The target is a bacterial transcription elongation factor.

Target sequence: MNKSLLIKQILQELENVHQVAAAAAQRAYDTATDEENEAENKYDTLGLEASYLAHGQSKRVAECEADLITFSKLKIVEYLPDSSIVIGTLVSIEDEEGTEQFVFLSPVAGGLKFRFNHKEITIVTPSAPLGKALISSRVDDDIEVQMGLDKKYYQITAAY

Starting minibinder sequence: GEEEQFEKFEKIRKGLLKRGSDILKTAKELVASGKANNDQFEKFEDEFDDILDETEEAYNKMEKSPIIDKDFILIYYTVQANKEEVEYFLYN

In silico complex, binder last:
């Protein structure tokens, strides 16, 4: 596993999300303030909906900027065999149906998804249900992930 | 014309936006009541992806214009934002 390439990919994906949110905020702002919308009643709903989007995407931009800063300062070290799973670990898990998932344990940016080495990787933070179960676990452990009243079981099959 | 395309896409927009907001509302209610579960929220992710695909398909069938392009951006990124709020509960 080339972890430095993985980290580079994560930063690139965060930058892509940031750029998309910024462009969306700008386009929504332009739509919300368009004089044509103000002059024509049938476009009223478009302007109002666009103002909500502009506000939400501006908030998303700020979140992405904070995540980029936090992640870029994160010291990520090589995973040592038989060690505990910690922030900076890429983990492979398998559910009861045999479905394999790859998750990267990160302090920020939970929910970021991307492909790396032909695998889909999802970012998960330690405070998420799955992240709580993964922290301090080890390869070959069976883990129980609880959300609400339901439980889901996984086996940790690999770490990198 | 542009006005005809906008009125046609407006109906599609309202439907797609409502589907996305209804999922988000349901997800928030499940979290607040302590009844959220992973499998249901993963299905919500799939439903958002379906809405995004339908948005792209509907847009591709429209005669393009500045107003149609603005309407597509509104739908797509609003639904994507709703999806991200639901995903927050799974991954953060």
């Amino acid at each position: 596993m080339n972890k430095s390439l993985l980290i580079k990919q994560i930063l690139q994906e965060l930058e892509n999300v940031h750029q998309v949110a910024a462009a969306a905020a700008q386009r929504a702002y332009d739509t919300a303030t368009d004089e044509e919308n103000e002059a024509e009643n049938k476009y009223d709903t478009l302007g109002l909906e666009a103002s909500y989007l502009a506000h939400g995407q501006s908030k998303r931009v700020a979140e992405c900027e904070a995540d980029l800063i936090t992640f870029s300062k994160l010291k990520i070290v090589e995973y040592l065999p038989d060690s505990s799973i910690v922030i900076g670990t890429l983990v492979s898990i398998e559910d009861e149906e045999g479905t394999e998932q790859f998750v990267f344990l990160s302090p920020v940016a939970g929910g970021l998804k991307f492909r790396f080495n032909h695998k889909e990787i999802t970012i998960v933070t330690p405070s998420a249900p799955l992240g709580k179960a993964l922290i301090s676990s080890r390869v070959d452990d069976d883990i129980e992930v609880q959300m609400g009243l339901d439980k889901k079981y996984y086996q940790i099959t690999a770490a990198y | 014309g542009e006005e005809e395309q906008f009125e046609k896409f407006e109906k599609i927009r309202k439907g797609l936006l409502k589907r996305g907001s209804d999922i988000l509302k349901t997800a928030k209610e499940l979290v607040a009541s302590g009844k959220a579960n992973n499998d249901q929220f993963e299905k919500f992710e799939d439903e958002f992806d379906d809405i995004l695909d339908e948005t792209e398909e509907a847009y591709n069938k429209m005669e393009k214009s500045p107003i149609i392009d603005k309407d597509f951006i509104l739908i797509y990124y609003t639904v994507q934002a709703n999806k991200e709020e639901v995903e927050y509960f799974l991954y953060n």

All structures here are computed, and every effect on binding is a prediction drawn from them, not a measurement.

Q: What happens when the binder takes two loop swaps, G34S and N92Q?

A: Predicted affinity is lower, so the starting design remains the parent, the best so far. The terminal N92 hydrogen-bonds with target G110, T125, S127 and A128, while the longer glutamine only grazes G110 and A128. The binder also shifts, and either swap could be responsible.

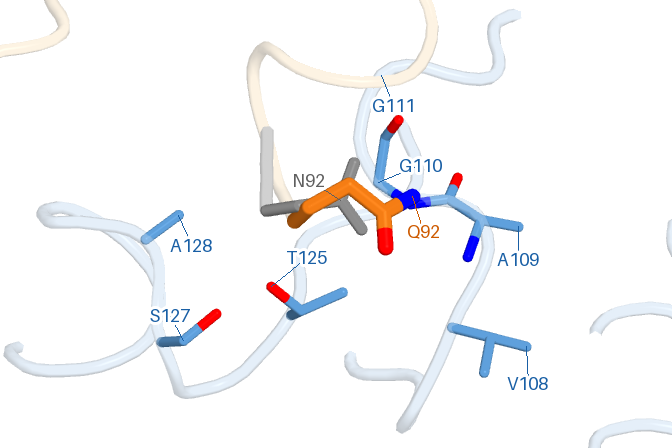
N92Q near target G110, T125, S127 and A128, with the old side chain gray, the new one orange and target residues blue. The close-ups each come from a single predicted structure, whose polar contacts are dashed; the text counts only contacts that most of the models share.

Q: How do D71V and T78V, both in binder helix 3, fare?

A: Computed binding goes down. V71 settles against target L46, a sensible hydrophobic pairing, while V78 hardly reaches L53. Losses elsewhere may outweigh the gain: binder E42, L74 and Y77 part from target K152, L53 and V20, respectively.

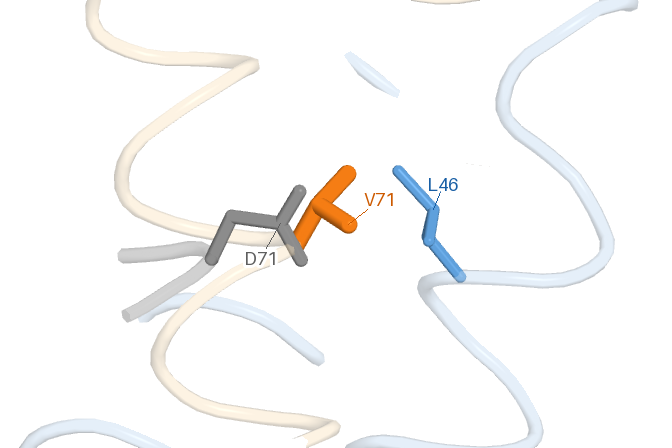
D71V beside target L46.

Q: What about tyrosines in helix 3 and at the binder's tail, T78Y and N92Y?

A: The predicted effect is strongly negative. This candidate cannot be placed reliably on the target, so its contacts offer no explanation. The extra bulk may fit poorly at either site.

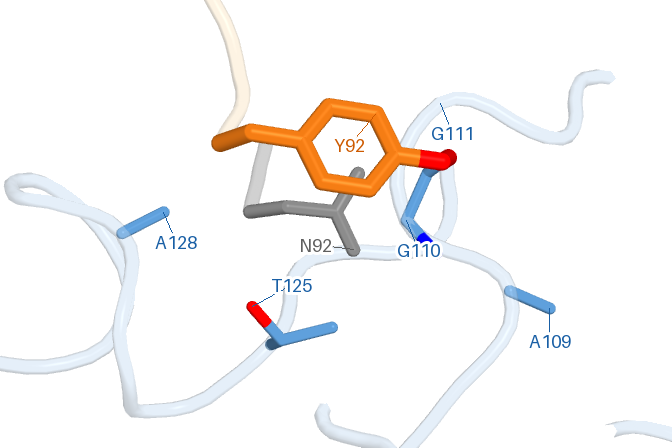
N92Y with target G110, T125 and A128.

Q: What does I73F do on its own in helix 3?

A: Predicted affinity is higher, and this candidate becomes the parent. Isoleucine rests only on target R27, whereas phenylalanine also reaches A24, A28 and L53. The broad ring probably covers more of this largely nonpolar helical surface, where small alanines leave it room.

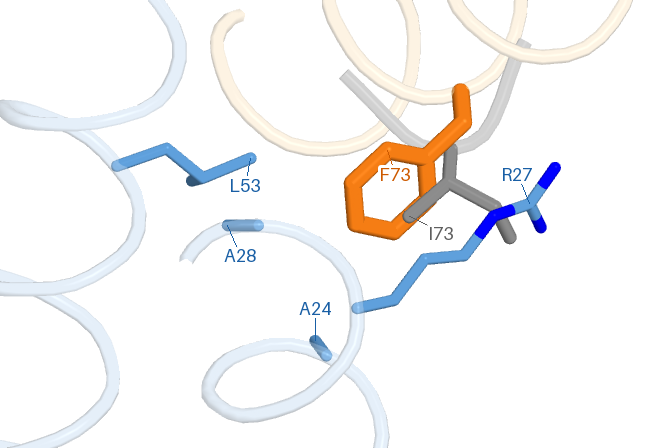
I73F among target A24, R27, A28 and L53.

Q: Farther along helix 3, what follows from E84Y and Y91T?

A: Computed binding goes down sharply. Y84 trades a salt bridge with target R60 for contact with V20. T91 hydrogen-bonds to the backbone of target G110 and G111 but lacks the tyrosine's contacts with K113, T122 and T125. Both the lost charge and the lost ring may matter.

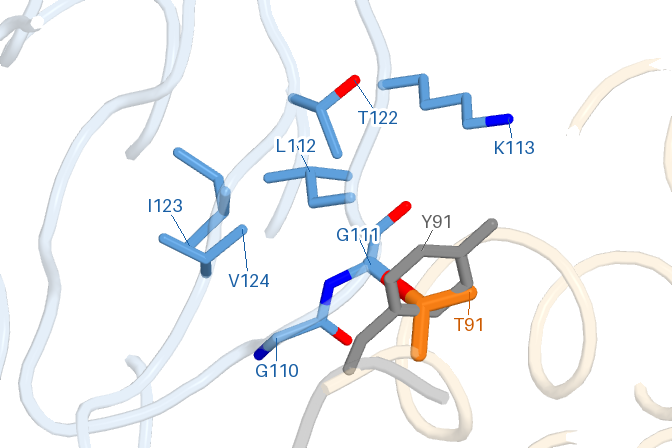
Y91T against target G110, G111, K113 and T122.

Q: Does F41L in helix 2 make a difference?

A: Predicted affinity is about the same, and the parent stays. Either side chain lies against target M147, though binder A36 loses touch with that methionine. An aliphatic group seems enough here.

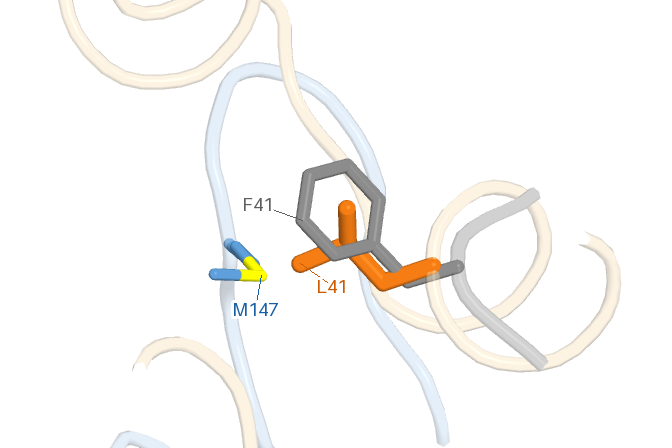
F41L next to target M147.

Q: And if F41V is paired with L17Y in helix 1?

A: The predicted effect is negative. Y17 makes fuller contact with target E49 than leucine does, but V41 no longer holds M147, and binder E42 loses its salt bridge to target K152. Valine may be too short where leucine suffices, although the tyrosine could share the blame.

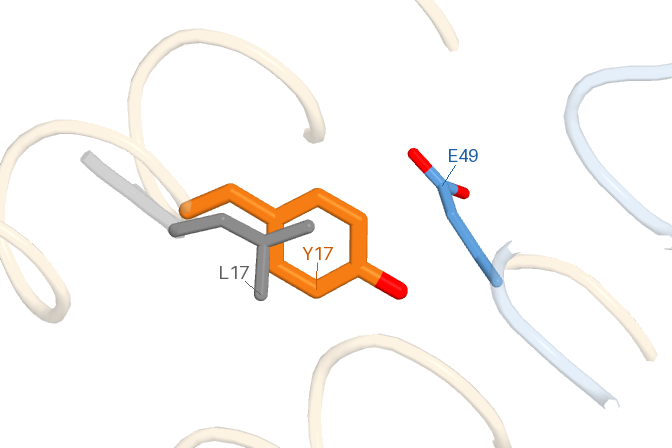
L17Y beside target E49.

Q: How does the end of helix 3 respond to L90M and Y91H?

A: Predicted affinity is far lower. In the parent, L90 touches target M147 and Y91 lies across G110, G111, K113 and T122. Disturbing these strand contacts is a plausible cause, but the candidate's placement is too uncertain to tell.

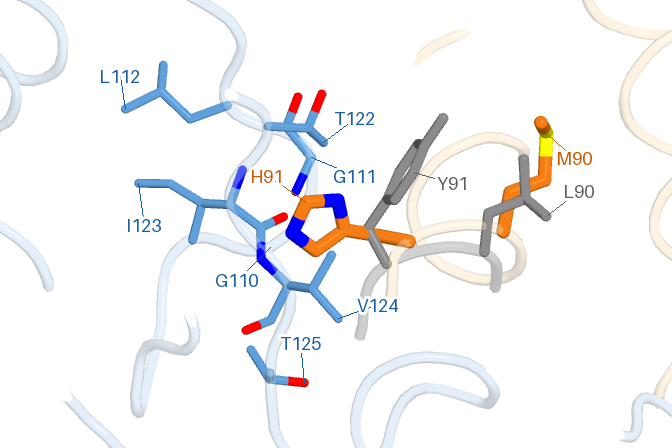
Y91H and L90M laid onto the parent's pose, near target G110, G111, T122 and T125.

Q: What comes of N37T, just before helix 2, with A81L in helix 3?

A: Computed binding goes up, and both swaps carry forward. Alanine scarcely reaches target Q57, while leucine spans L53, G56 and Q57, plausibly filling space above the glycine. T37 keeps the existing contact with target D150, so leucine is the likelier contributor, though it is not tested alone.

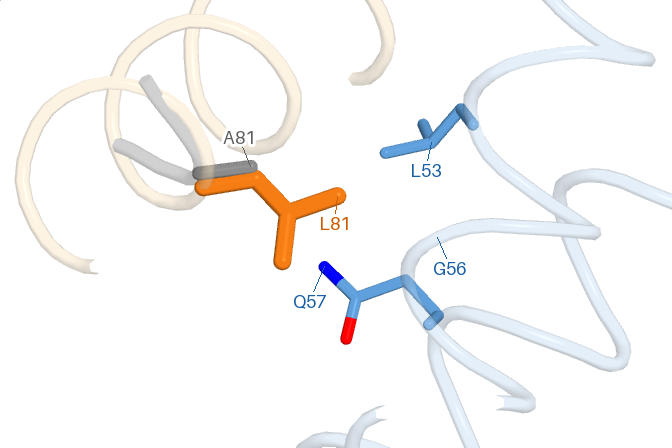
A81L facing target L53, G56 and Q57.

Q: Suppose helix 3 takes Y77F, T78L and Y91I together?

A: A large negative effect is predicted, and no dependable bound arrangement emerges. The swaps alter Y77, which lies on target A24 and L53, and again remove the ring at binder position 91. Their separate costs are unknown.

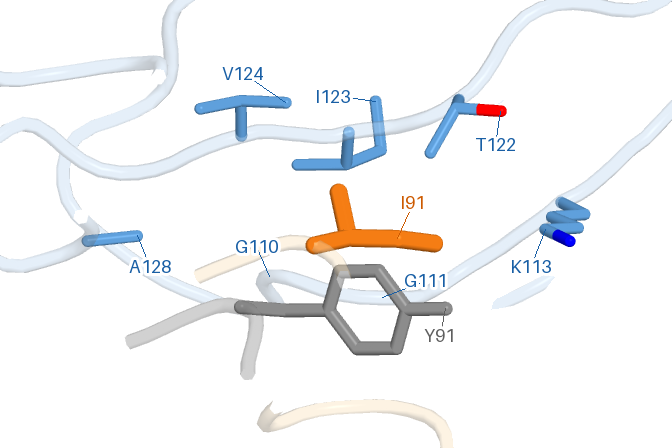
Y91I near target G110, G111, K113 and T122.

Q: What do the smaller side chains of F6I and L17V do in helix 1?

A: Computed binding holds steady, and neither swap is kept. Position 6 lets go of target Y43 and position 17 of target E49. Those contacts may be minor, or a new salt bridge from binder D39 to target K152 may compensate.

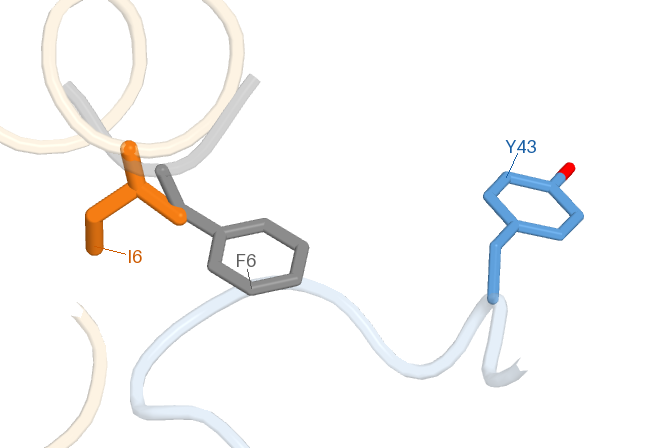
F6I beside target Y43.

Q: How about N38F in helix 2 with Y88K in helix 3?

A: The predicted effect is positive, making this the parent. N38 rests only on target M147, but F38 nestles among P129, V145, Q146, M147, D150, K151 and K152, its backbone hydrogen-bonding to D150. K88 forms a salt bridge with target E63, where tyrosine has no stable partner. Ring burial and charge pairing may both help, despite lost backbone hydrogen bonds at binder N92.

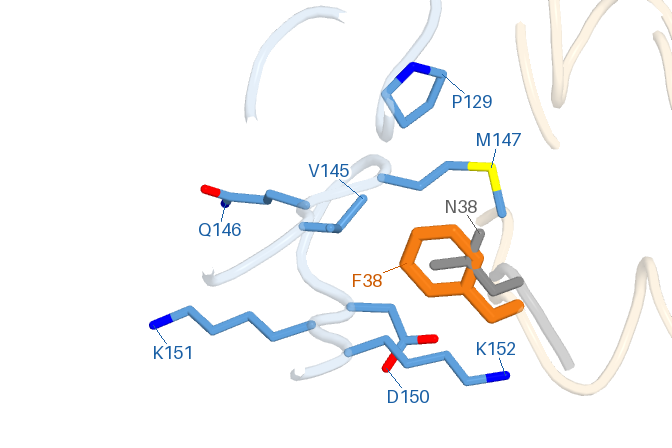
N38F among target P129, V145, M147, D150 and K152.

Q: What results from one swap per helix, R13K, N60D and T78K?

A: Predicted affinity is lower. R13 hydrogen-bonds to target T45, touches L46 and pairs with E49, and K13 keeps none of this here. K78 gives up threonine's contact with target Y52, while position 60 stays off the interface. Either lysine could account for the drop.

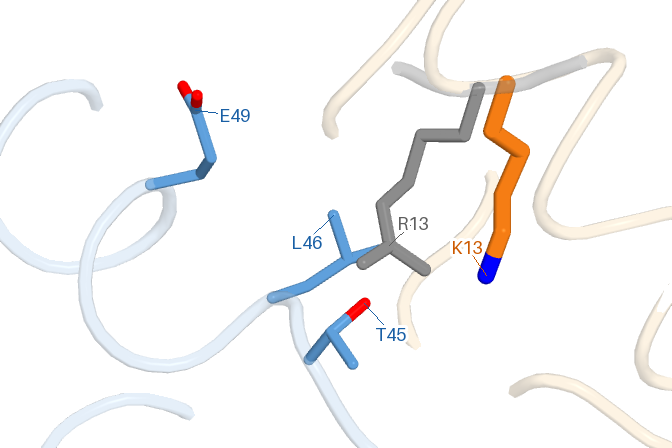
R13K with target T45, L46 and E49.

Q: What if R13K comes instead with D71I and L74V in helix 3?

A: Computed binding goes up, and all three swaps join the parent. This time K13 keeps the salt bridge to target E49. I71 presses a nonpolar side chain against target L46, which aspartate only skims, and V74 retains L46 and A50 while adding E49. Better hydrophobic packing may explain the gain, but V71 also meets L46 in a losing candidate, so the accompanying swaps seem to matter.

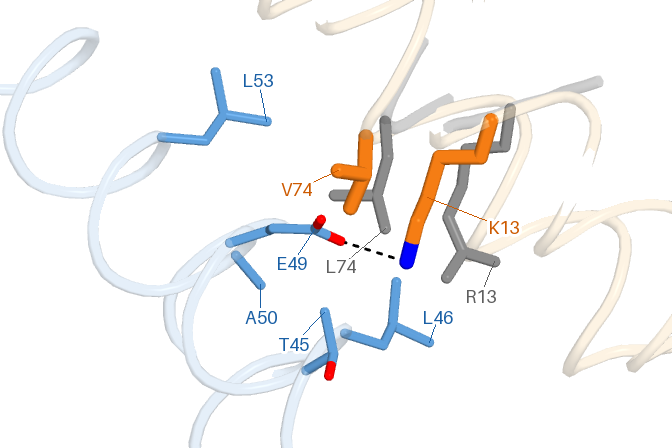
L74V and R13K near target T45, L46, E49 and A50.

Q: What does removing a charge from helix 2 with E42Q do?

A: The predicted effect is neutral, so the parent is retained. Although E42 pairs with target K152 in the starting design, neither it nor glutamine has a lasting contact now, which probably leaves little to lose.

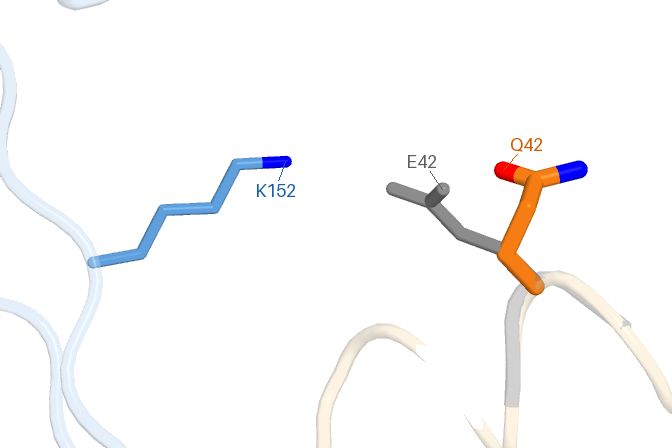
E42Q with target K152.

Q: How do T37Y in the loop and I67Y and F73Y in helix 3 compare with the parent?

A: Computed binding goes down. Y37 still touches target D150, and position 67 moves from target Y43 to L46. Y73 gains a hydrogen bond to the backbone of target A24 but loses A28. A hydroxyl may suit that nonpolar patch poorly, though the other swaps cloud the comparison.

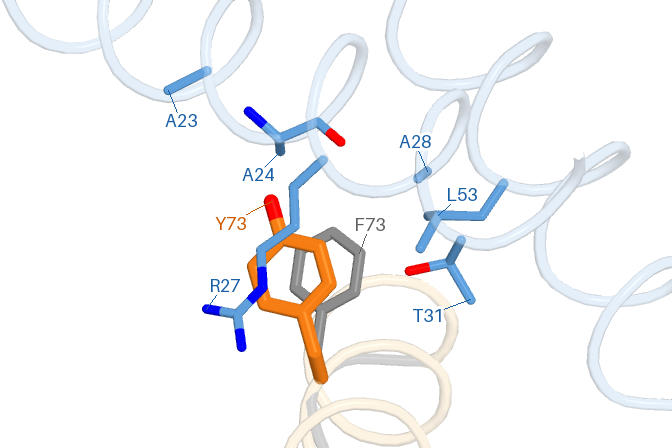
F73Y among target A24, R27, A28 and L53.

Q: What is the effect of D69E and Y91G, at opposite ends of helix 3?

A: Predicted affinity is lower. Either acid at position 69 merely brushes target R27. G91 preserves the backbone hydrogen bond with target T125 but loses all the ring's packing, and binder E45 separates from target K113. This suggests that the backbone bond cannot stand in for the side chain.

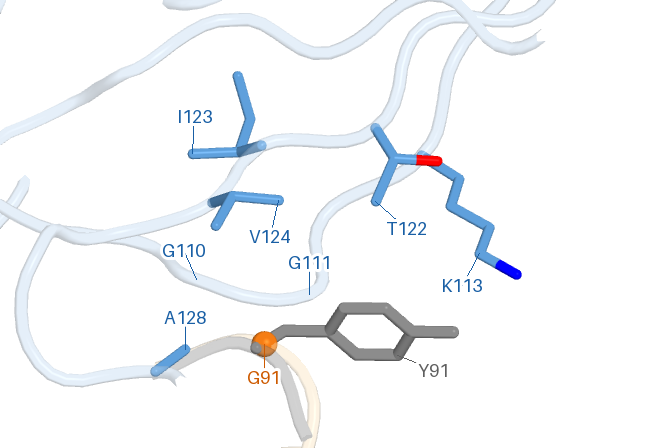
Y91G against target G110, G111, K113, T122 and V124.

Q: Where do E84D in helix 3 and N92H at the tail lead?

A: Computed binding is essentially unchanged, and the parent stays. The shorter D84 still pairs with target R60. H92 keeps the contacts with target G110 and adds V108, T125 and S127, perhaps offset by binder F6 and I67 both leaving target Y43.

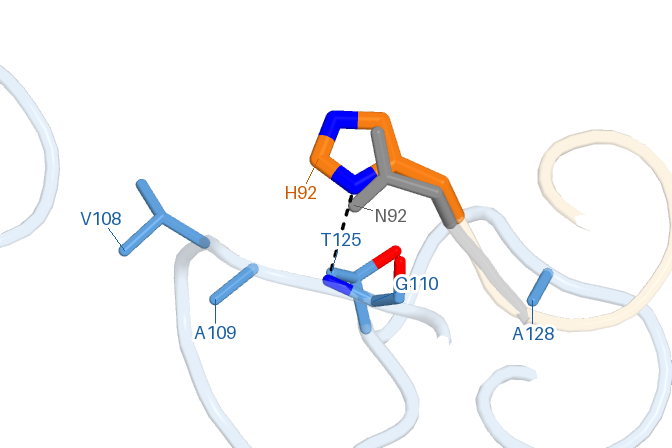
N92H near target V108, G110 and T125.

The best design in the series carries R13K, N37T, N38F, D71I, I73F, L74V, A81L and Y88K, and its predicted affinity is far higher than the starting design's.

Final sequence: GEEEQFEKFEKIKKGLLKRGSDILKTAKELVASGKATFDQFEKFEDEFDDILDETEEAYNKMEKSPIIDKIFFVIYYTVQLNKEEVEKFLYN

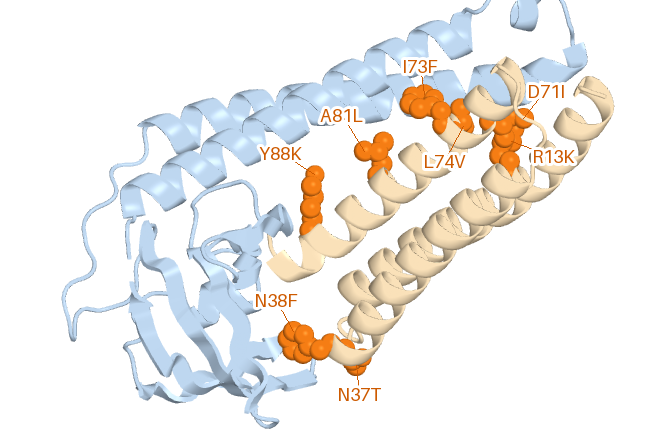
The whole final complex, with the target pale blue, the binder pale orange and side chains that differ from the start as orange spheres.

Along the target's helices, the predictions favor a nonpolar face on binder helix 3. Phenylalanine at 73, over target A24, R27, A28 and L53, has the clearest support because its gain is isolated. Leucine at 81 over target G56 and Q57, and isoleucine at 71 and valine at 74 against target L46, are favored in combination with other swaps.

On the target's strands, the favored binder has phenylalanine at 38 and phenylalanine or leucine at 41 around target M147, plus tyrosine at 91 across target G111, K113 and T122. Complementary charges border these patches: a basic residue at binder 13 for target E49, an acid at 84 for R60, and lysine at 88 for E63.

The predictions argue against replacing binder Y91 or T78, shortening 41 to valine, adding a hydroxyl at 73, or putting glutamine or tyrosine at 92, though each warning rests on combined swaps. Binder positions 6, 17 and 42 appear to tolerate modest changes.